Designing a minibinder for TsaE

The target is the tRNA threonylcarbamoyladenosine biosynthesis protein TsaE from Chlamydiota.

Target sequence: MNFDFENDASPLRFLTFSDEETREIGRNLGKNLKKNTIICFFGDLGAGKTTFIKGLVFGVNGFQEEEVNSPTYTYLNIYPGTIPVYHFDLYRLEHVEDFLHMGFEDYLHADGICCIEWSERISEIIPQEAMRAVLKCLDRDKREIELFLGEVK

Starting binder: MSKTPKDPDDLYLNFIERLLKQAKKGDKPALASAEENYERFKRVDKDEEAKERLKEIKKLIEEVKAQ

A model of the two together, with the target as the first chain:
Amino acid sequence: MNFDFENDASPLRFLTFSDEETREIGRNLGKNLKKNTIICFFGDLGAGKTTFIKGLVFGVNGFQEEEVNSPTYTYLNIYPGTIPVYHFDLYRLEHVEDFLHMGFEDYLHADGICCIEWSERISEIIPQEAMRAVLKCLDRDKREIELFLGEVK
Amino acid sequence: MSKTPKDPDDLYLNFIERLLKQAKKGDKPALASAEENYERFKRVDKDEEAKERLKEIKKLIEEVKAQ
Repeated sequence: MNFDFENDASPLRFLTFSDEETREIGRNLGKNLKKNTIICFFGDLGAGKTTFIKGLVFGVNGFQEEEVNSPTYTYLNIYPGTIPVYHFDLYRLEHVEDFLHMGFEDYLHADGICCIEWSERISEIIPQEAMRAVLKCLDRDKREIELFLGEVK
Repeated sequence: MSKTPKDPDDLYLNFIERLLKQAKKGDKPALASAEENYERFKRVDKDEEAKERLKEIKKLIEEVKAQ
């Protein structure tokens, strides 16, 4: 699979019928990301965001998928490697000021890859060029994934 | 002066230290996360400066657990 990161690309759309297929899409994306990419993940609980991120992290730097979990309580997990992945889950964040006070802004442009669940909690500081992944649960094992590859113009 | 990219090792170690600051205040999830990230960073190739920082972090983890 070849991901085109130019801003004239249509959203890429995938249907998956298992967790493994969702992880595979994530792995393919991760292999093609550039340093300092920020990806915002959207979807209800159970839509497959963390499953996709497991694959994405492995694709970026080979970090074991089984060790990737959403950091709902602590807001951030870091997966080290040649290109580190900074995985945010901001579900519990009430105010953008708390994100800033925790020093989390340091990670957004630190030559890694940022994966942000619940980014609407900090929408005012998300760069306009950030990629978006929208996941929907369509059935027990069926998911729809739309990837908006970022940078308009 | 050009923007100097933060060293990924420093960013990771800074994160663990921040978790431990919260753990000192009684935040149990922060302590658990600090321990998990300490073990994870042990497996990372690192230079001598980062190795020394990690030793200090281990000492701090033990101090917080003994409180």

All structures and outcomes here are computed from modelled interfaces, not measured.

1. Problem: How does swapping binder Pro8 to Ala and Leu11 to Ile stack up against the starting design? Solution: Far behind in predicted binding, so the start remains the working design. In the first helix, Pro8 grazes target Pro84 and Tyr86, while Leu11 rests against target Tyr107 and hydrogen-bonds to it through its own backbone. The variant cannot be placed reliably on the target, and either swap could be responsible.

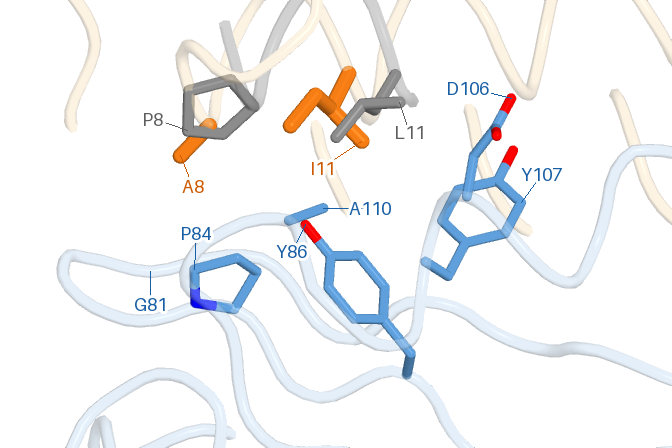
Leu11 to Ile and Pro8 to Ala near target Pro84, Tyr86 and Tyr107, with old side chains gray, new ones orange and target residues blue. Only one of the repeated predictions is pictured each time, with dashes for its possible hydrogen bonds; some don't hold up in repeat predictions, and the text doesn't count them.

2. Problem: Do binder Leu31 to Phe and Glu52 to Ala reduce affinity? Solution: No, predicted affinity seems steady, and neither is kept. These positions, in the second and third helices, make no lasting contact with the target before or after, which probably explains the indifference.

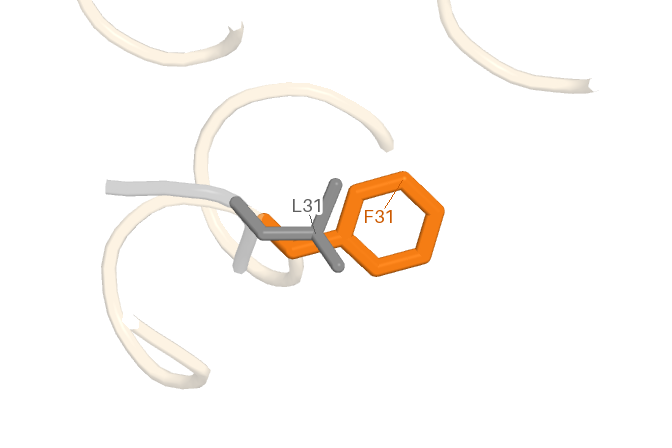
Leu31 to Phe, with no target residue close enough to draw.

3. Problem: Is the variant with binder Pro5 to Ile and Phe15 to Met better, worse or the same? Solution: Better in predicted binding, and it becomes the working design. In the opening loop, Pro5 only brushes target Asp111, whereas Ile lies against it and Ala110. In the first helix, flexible Met15 keeps Phe's contacts with target Leu76 and Ile78 and adds Asn77. Binder Lys6 also reaches target Asp106, and binder Arg18 and Arg40 change polar partners. Closer packing may help, but neither swap can take sole credit.

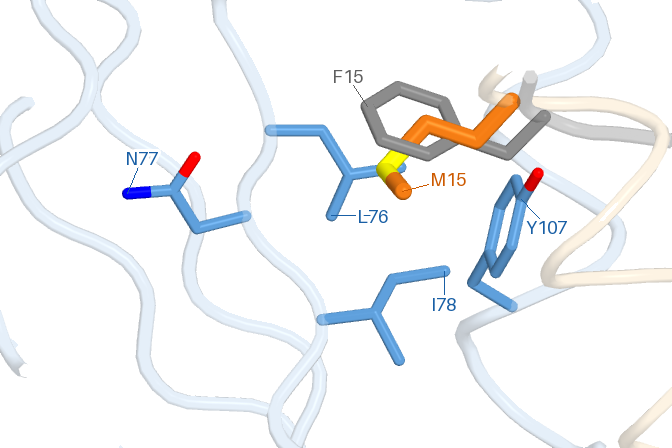
Phe15 to Met beside target Leu76, Asn77 and Ile78.

4. Problem: Do binder Tyr12 to Thr and Met15 to Tyr strengthen or weaken the complex? Solution: They are predicted to strengthen it, and both carry forward. In the first helix, the smaller Thr12 keeps target Ile78 but loses Pro80. Tyr15 lies against target Leu76, Ile78 and Phe104 and hydrogen-bonds to the backbone of Thr74 and Leu76. Binder Asn37 gains a hydrogen bond to the target's Ile78 backbone. Tyrosine plausibly suits a site offering both greasy side chains and available backbone, though its contribution is not isolated.

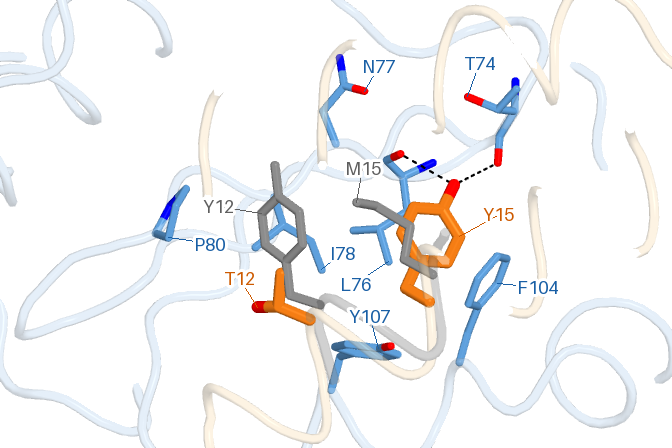
Met15 to Tyr and Tyr12 to Thr among target Thr74, Leu76, Ile78, Pro80 and Phe104.

5. Problem: Do binder Pro8 to Leu and Arg40 to Ile weaken binding? Solution: Yes, sharply in the prediction, so both are dropped. Leu8 sits more fully against target Pro84 than Pro did. In the second helix, Ile40 retains Arg's contacts with target Phe63, Tyr79 and Pro80 but loses the hydrogen bond to the Ile78 backbone. New contacts at the binder's N-terminus do not compensate. Proline may help shape the start of the first helix, a role that contacts would not reveal.

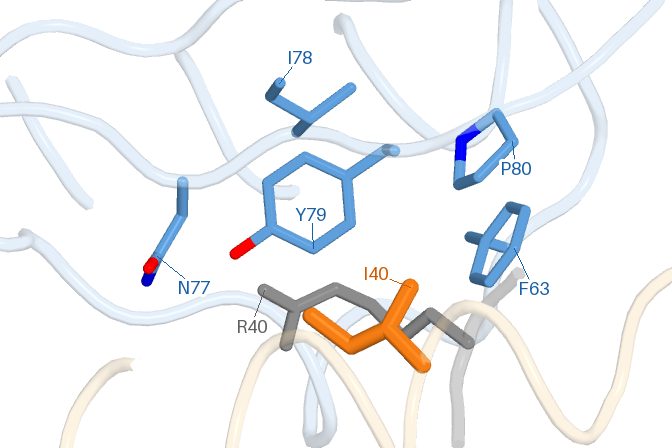
Arg40 to Ile beside target Phe63, Ile78, Tyr79 and Pro80.

6. Problem: How does swapping binder Thr12 to Gln and Val44 to Gln stack up against the working design? Solution: Far behind in predicted binding, and it is discarded. Gln12 still meets target Ile78, and Gln44, in the loop after the second helix, still meets target Pro80. Binder Asn37, however, loses its hydrogen bond to the target's Ile78 backbone. Long polar side chains may fit these nonpolar surfaces less well than compact Thr and Val.

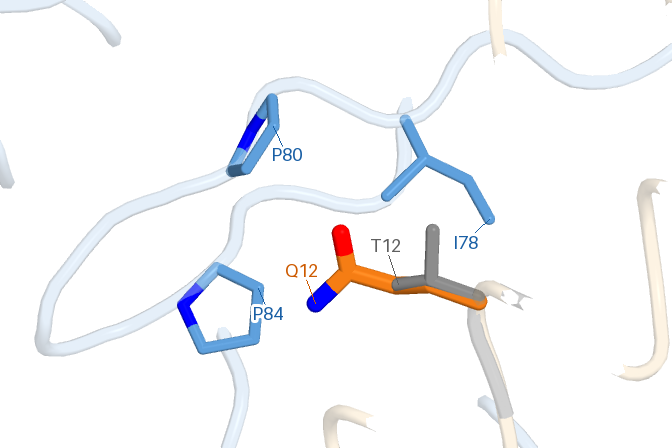
Thr12 to Gln near target Ile78, Pro80 and Pro84.

7. Problem: Do binder Pro8 to Val and Leu11 to Pro reduce affinity? Solution: Yes, predicted affinity falls steeply, and the working design stands. Val8 loses the light touch on target Pro84 and Tyr86, while Pro11 keeps both the packing and the backbone hydrogen bond with target Tyr107. So small a change in contacts hardly explains the drop; moving the proline deeper into the helix may strain it.

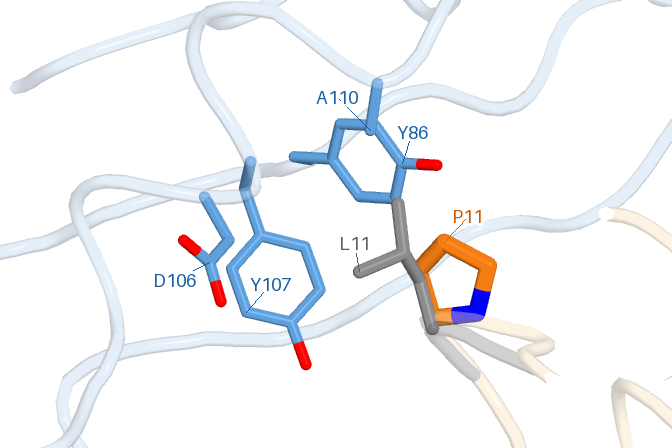
Leu11 to Pro near target Tyr86, Tyr107 and Ala110.

8. Problem: Is the variant with binder Lys6 to Tyr and Leu11 to Trp better, worse or the same? Solution: Much worse in predicted binding, so it is set aside. Lys6, in the opening loop, lies against target Asp106, and Leu11 against target Tyr107. With the aromatic replacements, no dependable bound arrangement emerges. Trp may be too bulky here, and Tyr removes a positive charge beside an acidic residue.

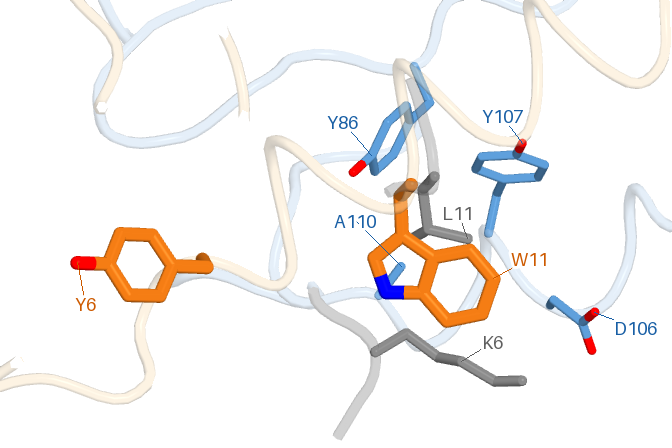
Leu11 to Trp and Lys6 to Tyr near target Asp106 and Tyr107.

9. Problem: Do binder Leu11 to Asn and Phe41 to Trp strengthen or weaken the complex? Solution: They are predicted to weaken it greatly, and neither stays. Again the binder's placement is uncertain. Asn would offer target Tyr107 a polar amide in place of a greasy side chain. Trp also enlarges a second-helix residue that only skims target Pro80, so the cause is ambiguous.

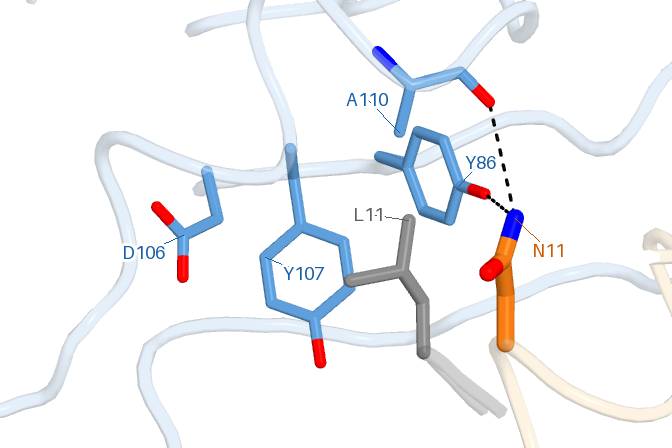
Leu11 to Asn near target Tyr86, Tyr107 and Ala110.

10. Problem: Do binder Leu11 to Arg and Phe41 to Leu weaken binding? Solution: Yes, by a large predicted margin, and both are dropped. Arg11 reaches target Tyr107 and Ala110, but the backbone hydrogen bond to Tyr107 disappears. Leu41 sits closer against target Pro80 than Phe did. The added packing may not repay a lost bond and a charge placed where Leu fits.

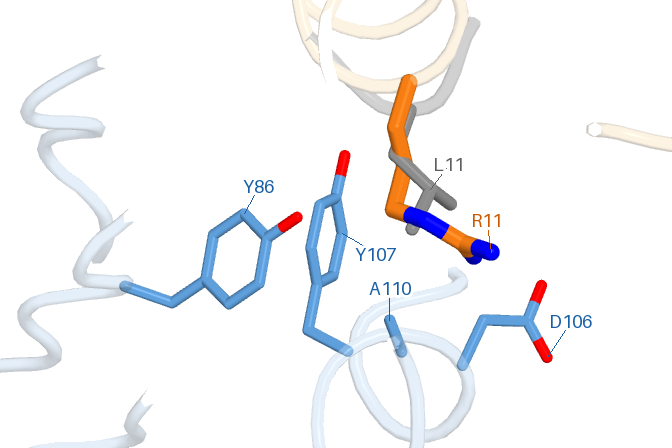
Leu11 to Arg near target Asp106, Tyr107 and Ala110.

11. Problem: How does swapping binder Ala30 to Asn and Arg40 to Asn stack up against the working design? Solution: Roughly level in predicted binding, so it is not adopted. Position 30, in the second helix, grazes target Thr74 either way. The shorter Asn40 keeps target Phe63 and Pro80 but gives up Tyr79 and the Ile78 backbone bond, while binder Asn37 gains a hydrogen bond to target Asn77. Arg40's bond thus looks dispensable, so its loss alone is unlikely to explain variant 5.

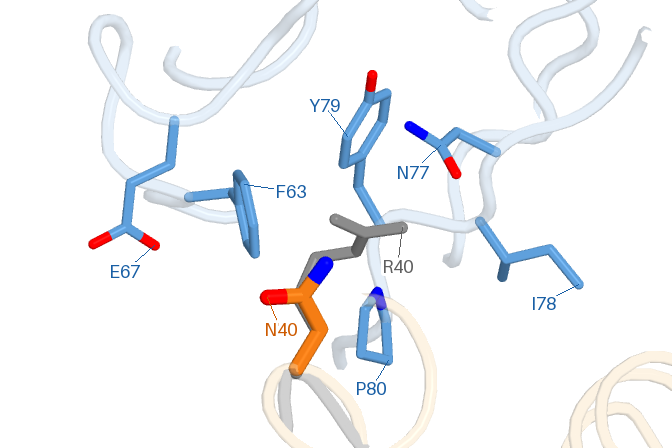
Arg40 to Asn near target Phe63, Asn77, Ile78, Tyr79 and Pro80.

12. Problem: Do binder Leu11 to Ile and Arg18 to Lys reduce affinity? Solution: Yes, predicted affinity drops heavily, and neither is kept. Ile11 preserves Leu's interactions with target Tyr107 and adds Ala110. Farther along the first helix, Lys18 keeps Arg's hydrogen bond to the target's Met102 backbone but no longer lies against that residue. This lost packing may matter, as may Ile's branching close to the backbone, which suits helices less well.

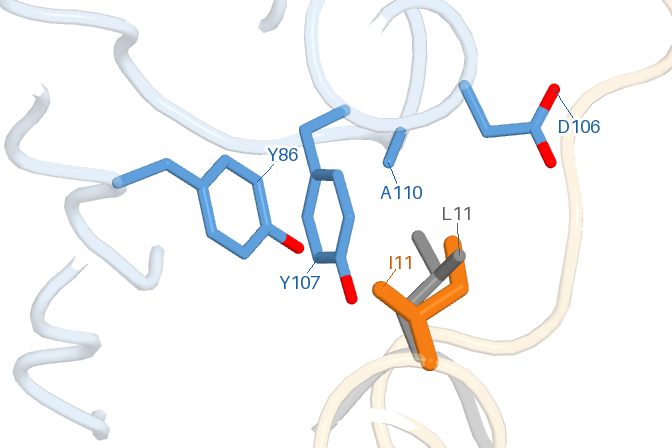
Leu11 to Ile near target Tyr86, Tyr107 and Ala110.

13. Problem: Is the variant with binder Lys3 to Asn and Arg18 to Met better, worse or the same? Solution: About the same in predicted binding, leaving the working design unchanged. Position 3, in the opening loop, stays free of the target. Met18 gives up the backbone hydrogen bond but nestles against target Met102 and Phe104. Nonpolar contact, which Arg's long stem also supplies, may count for more here than charge.

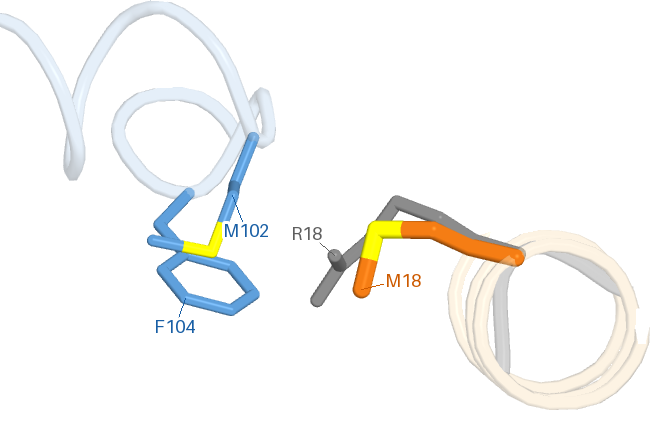
Arg18 to Met beside target Met102 and Phe104.

14. Problem: Do binder Tyr15 to Asp and Arg18 to Glu strengthen or weaken the complex? Solution: They are predicted to weaken it severely and are discarded. The model finds no convincing way to seat this variant. Asp removes the ring that covers target Leu76, Ile78 and Phe104, and Glu cannot donate Arg's hydrogen bond to the target's Met102 backbone. Burying acids against this greasy patch is probably costly.

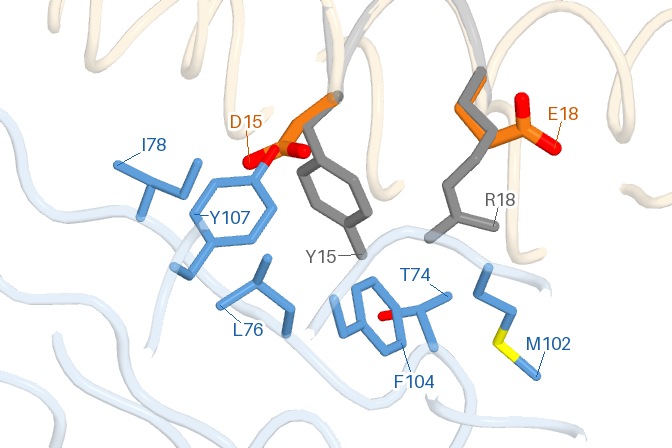
Tyr15 to Asp and Arg18 to Glu, laid onto the earlier design's pose, near target Leu76, Ile78, Met102 and Phe104.

15. Problem: Do binder Ala30 to Ser and Ala32 to Lys weaken binding? Solution: No, they are predicted to strengthen it, and this becomes the working design. In the second helix, Ser30 brushes target Thr74 just as Ala did, and position 32 remains out of contact. Binder Arg43 newly leans on target Phe63. The swapped residues' own contacts do not explain the gain, which may be indirect.

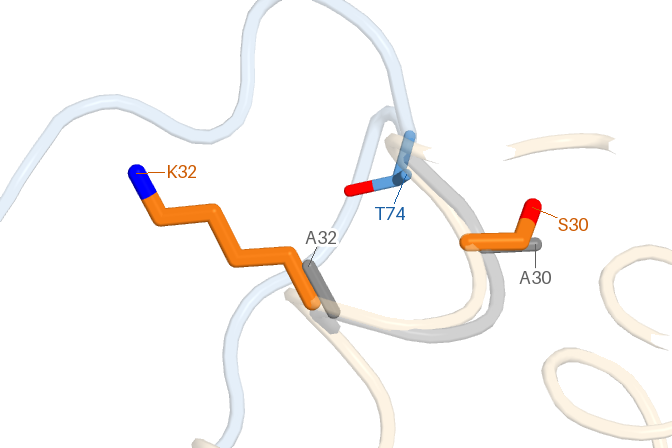
Ala30 to Ser and Ala32 to Lys, with target Thr74.

16. Problem: How does swapping binder Lys6 to Arg and Phe41 to Leu stack up against the working design? Solution: Behind it in predicted binding, so neither stays. Arg6 keeps the salt bridge Lys now makes with target Asp106 but loses the accompanying packing. Phe41 now rests on target Pro80, which the smaller Leu only skims, and binder Arg43 leaves target Phe63. Looser contact at these sites may account for the decline.

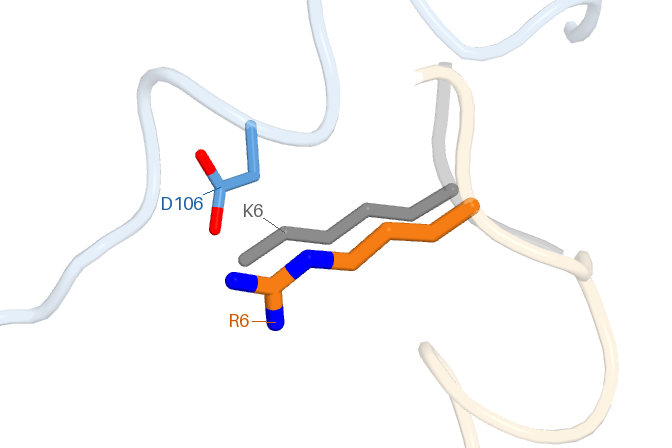
Lys6 to Arg beside target Asp106.

17. Problem: Do binder Ile5 to Lys and Lys6 to Arg reduce affinity? Solution: No, predicted affinity seems steady, and the working design remains. Lys5 loses Ile's contact with target Asp111. Arg6 moves from target Asp106 to His109, lying against it and hydrogen-bonding to its backbone. The opening loop seems able to trade partners, so its salt bridge may be optional.

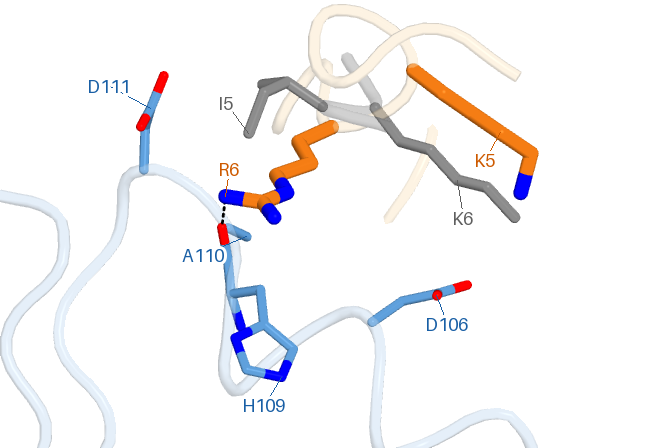
Lys6 to Arg and Ile5 to Lys near target Asp106, His109, Ala110 and Asp111.

18. Problem: Is the variant with binder Asp7 to Thr and Glu35 to Met better, worse or the same? Solution: Essentially the same in predicted binding, and it is not taken up. Neither the loop position 7 nor the second-helix position 35 engages the target before or after, so removing these negative charges apparently matters little.

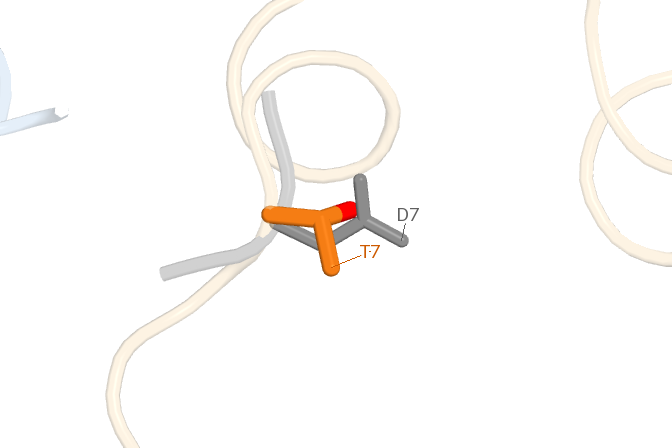
Asp7 to Thr, with no target residue near enough to show.

19. Problem: Do binder Gln22 to Glu and Asp47 to Asn strengthen or weaken the complex? Solution: Neither, according to the prediction, and they are not kept. Position 22, in the first helix, and position 47, in the loop after the second, stay clear of the target, so exchanging acid and amide probably goes unfelt.

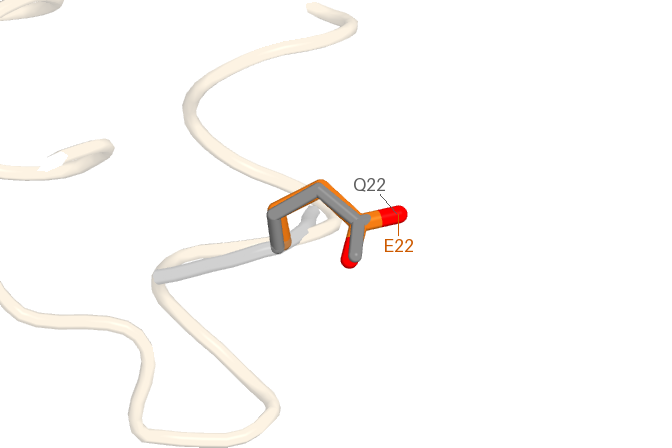
Gln22 to Glu, with no target residue within drawing range.

The best design overall is variant 15, predicted to bind far better than the start. It carries Pro5 to Ile, Tyr12 to Thr, Phe15 to Tyr (by way of Met), Ala30 to Ser and Ala32 to Lys.

Final binder: MSKTIKDPDDLTLNYIERLLKQAKKGDKPSLKSAEENYERFKRVDKDEEAKERLKEIKKLIEEVKAQ

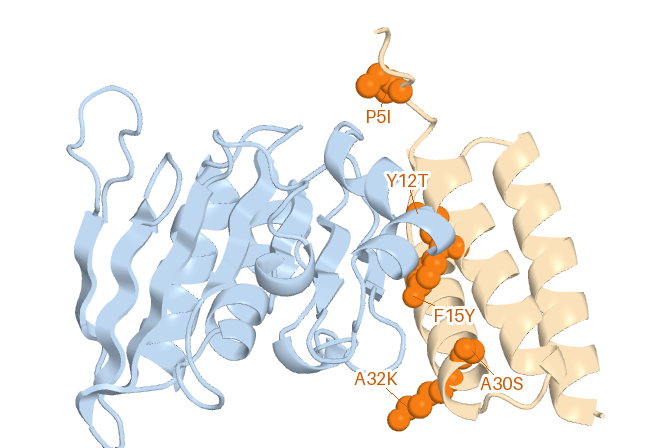
The whole final complex, with the target pale blue, the binder pale orange and side chains that differ from the start as orange spheres.

The predictions favor a binder that covers the target's nonpolar patches while hydrogen-bonding to its exposed backbone. In the binder's first helix, that means Leu11 against target Tyr107, compact Thr12 against target Ile78, and Tyr15 spanning target Leu76, Ile78 and Phe104 while bonding to the Thr74 and Leu76 backbone. Position 18 appears to need a long side chain, Arg or Met, that lies against target Met102 and Phe104.

In the second helix and the loop beyond, the favored arrangement has binder Asn37 bonding to the target's Ile78 backbone, binder Arg40, Phe41 and Val44 gathered around target Pro80, and binder Arg43 touching target Phe63 and forming a salt bridge with Glu67. Position 40 can also accept Asn, and binder positions 5 and 6 look adaptable.

The predictions argue against replacing binder Pro8 or Leu11, placing acids at 15 and 18, or placing glutamines at 12 and 44. Every such variant fares far worse, although all swaps come in pairs, so individual blame remains an inference.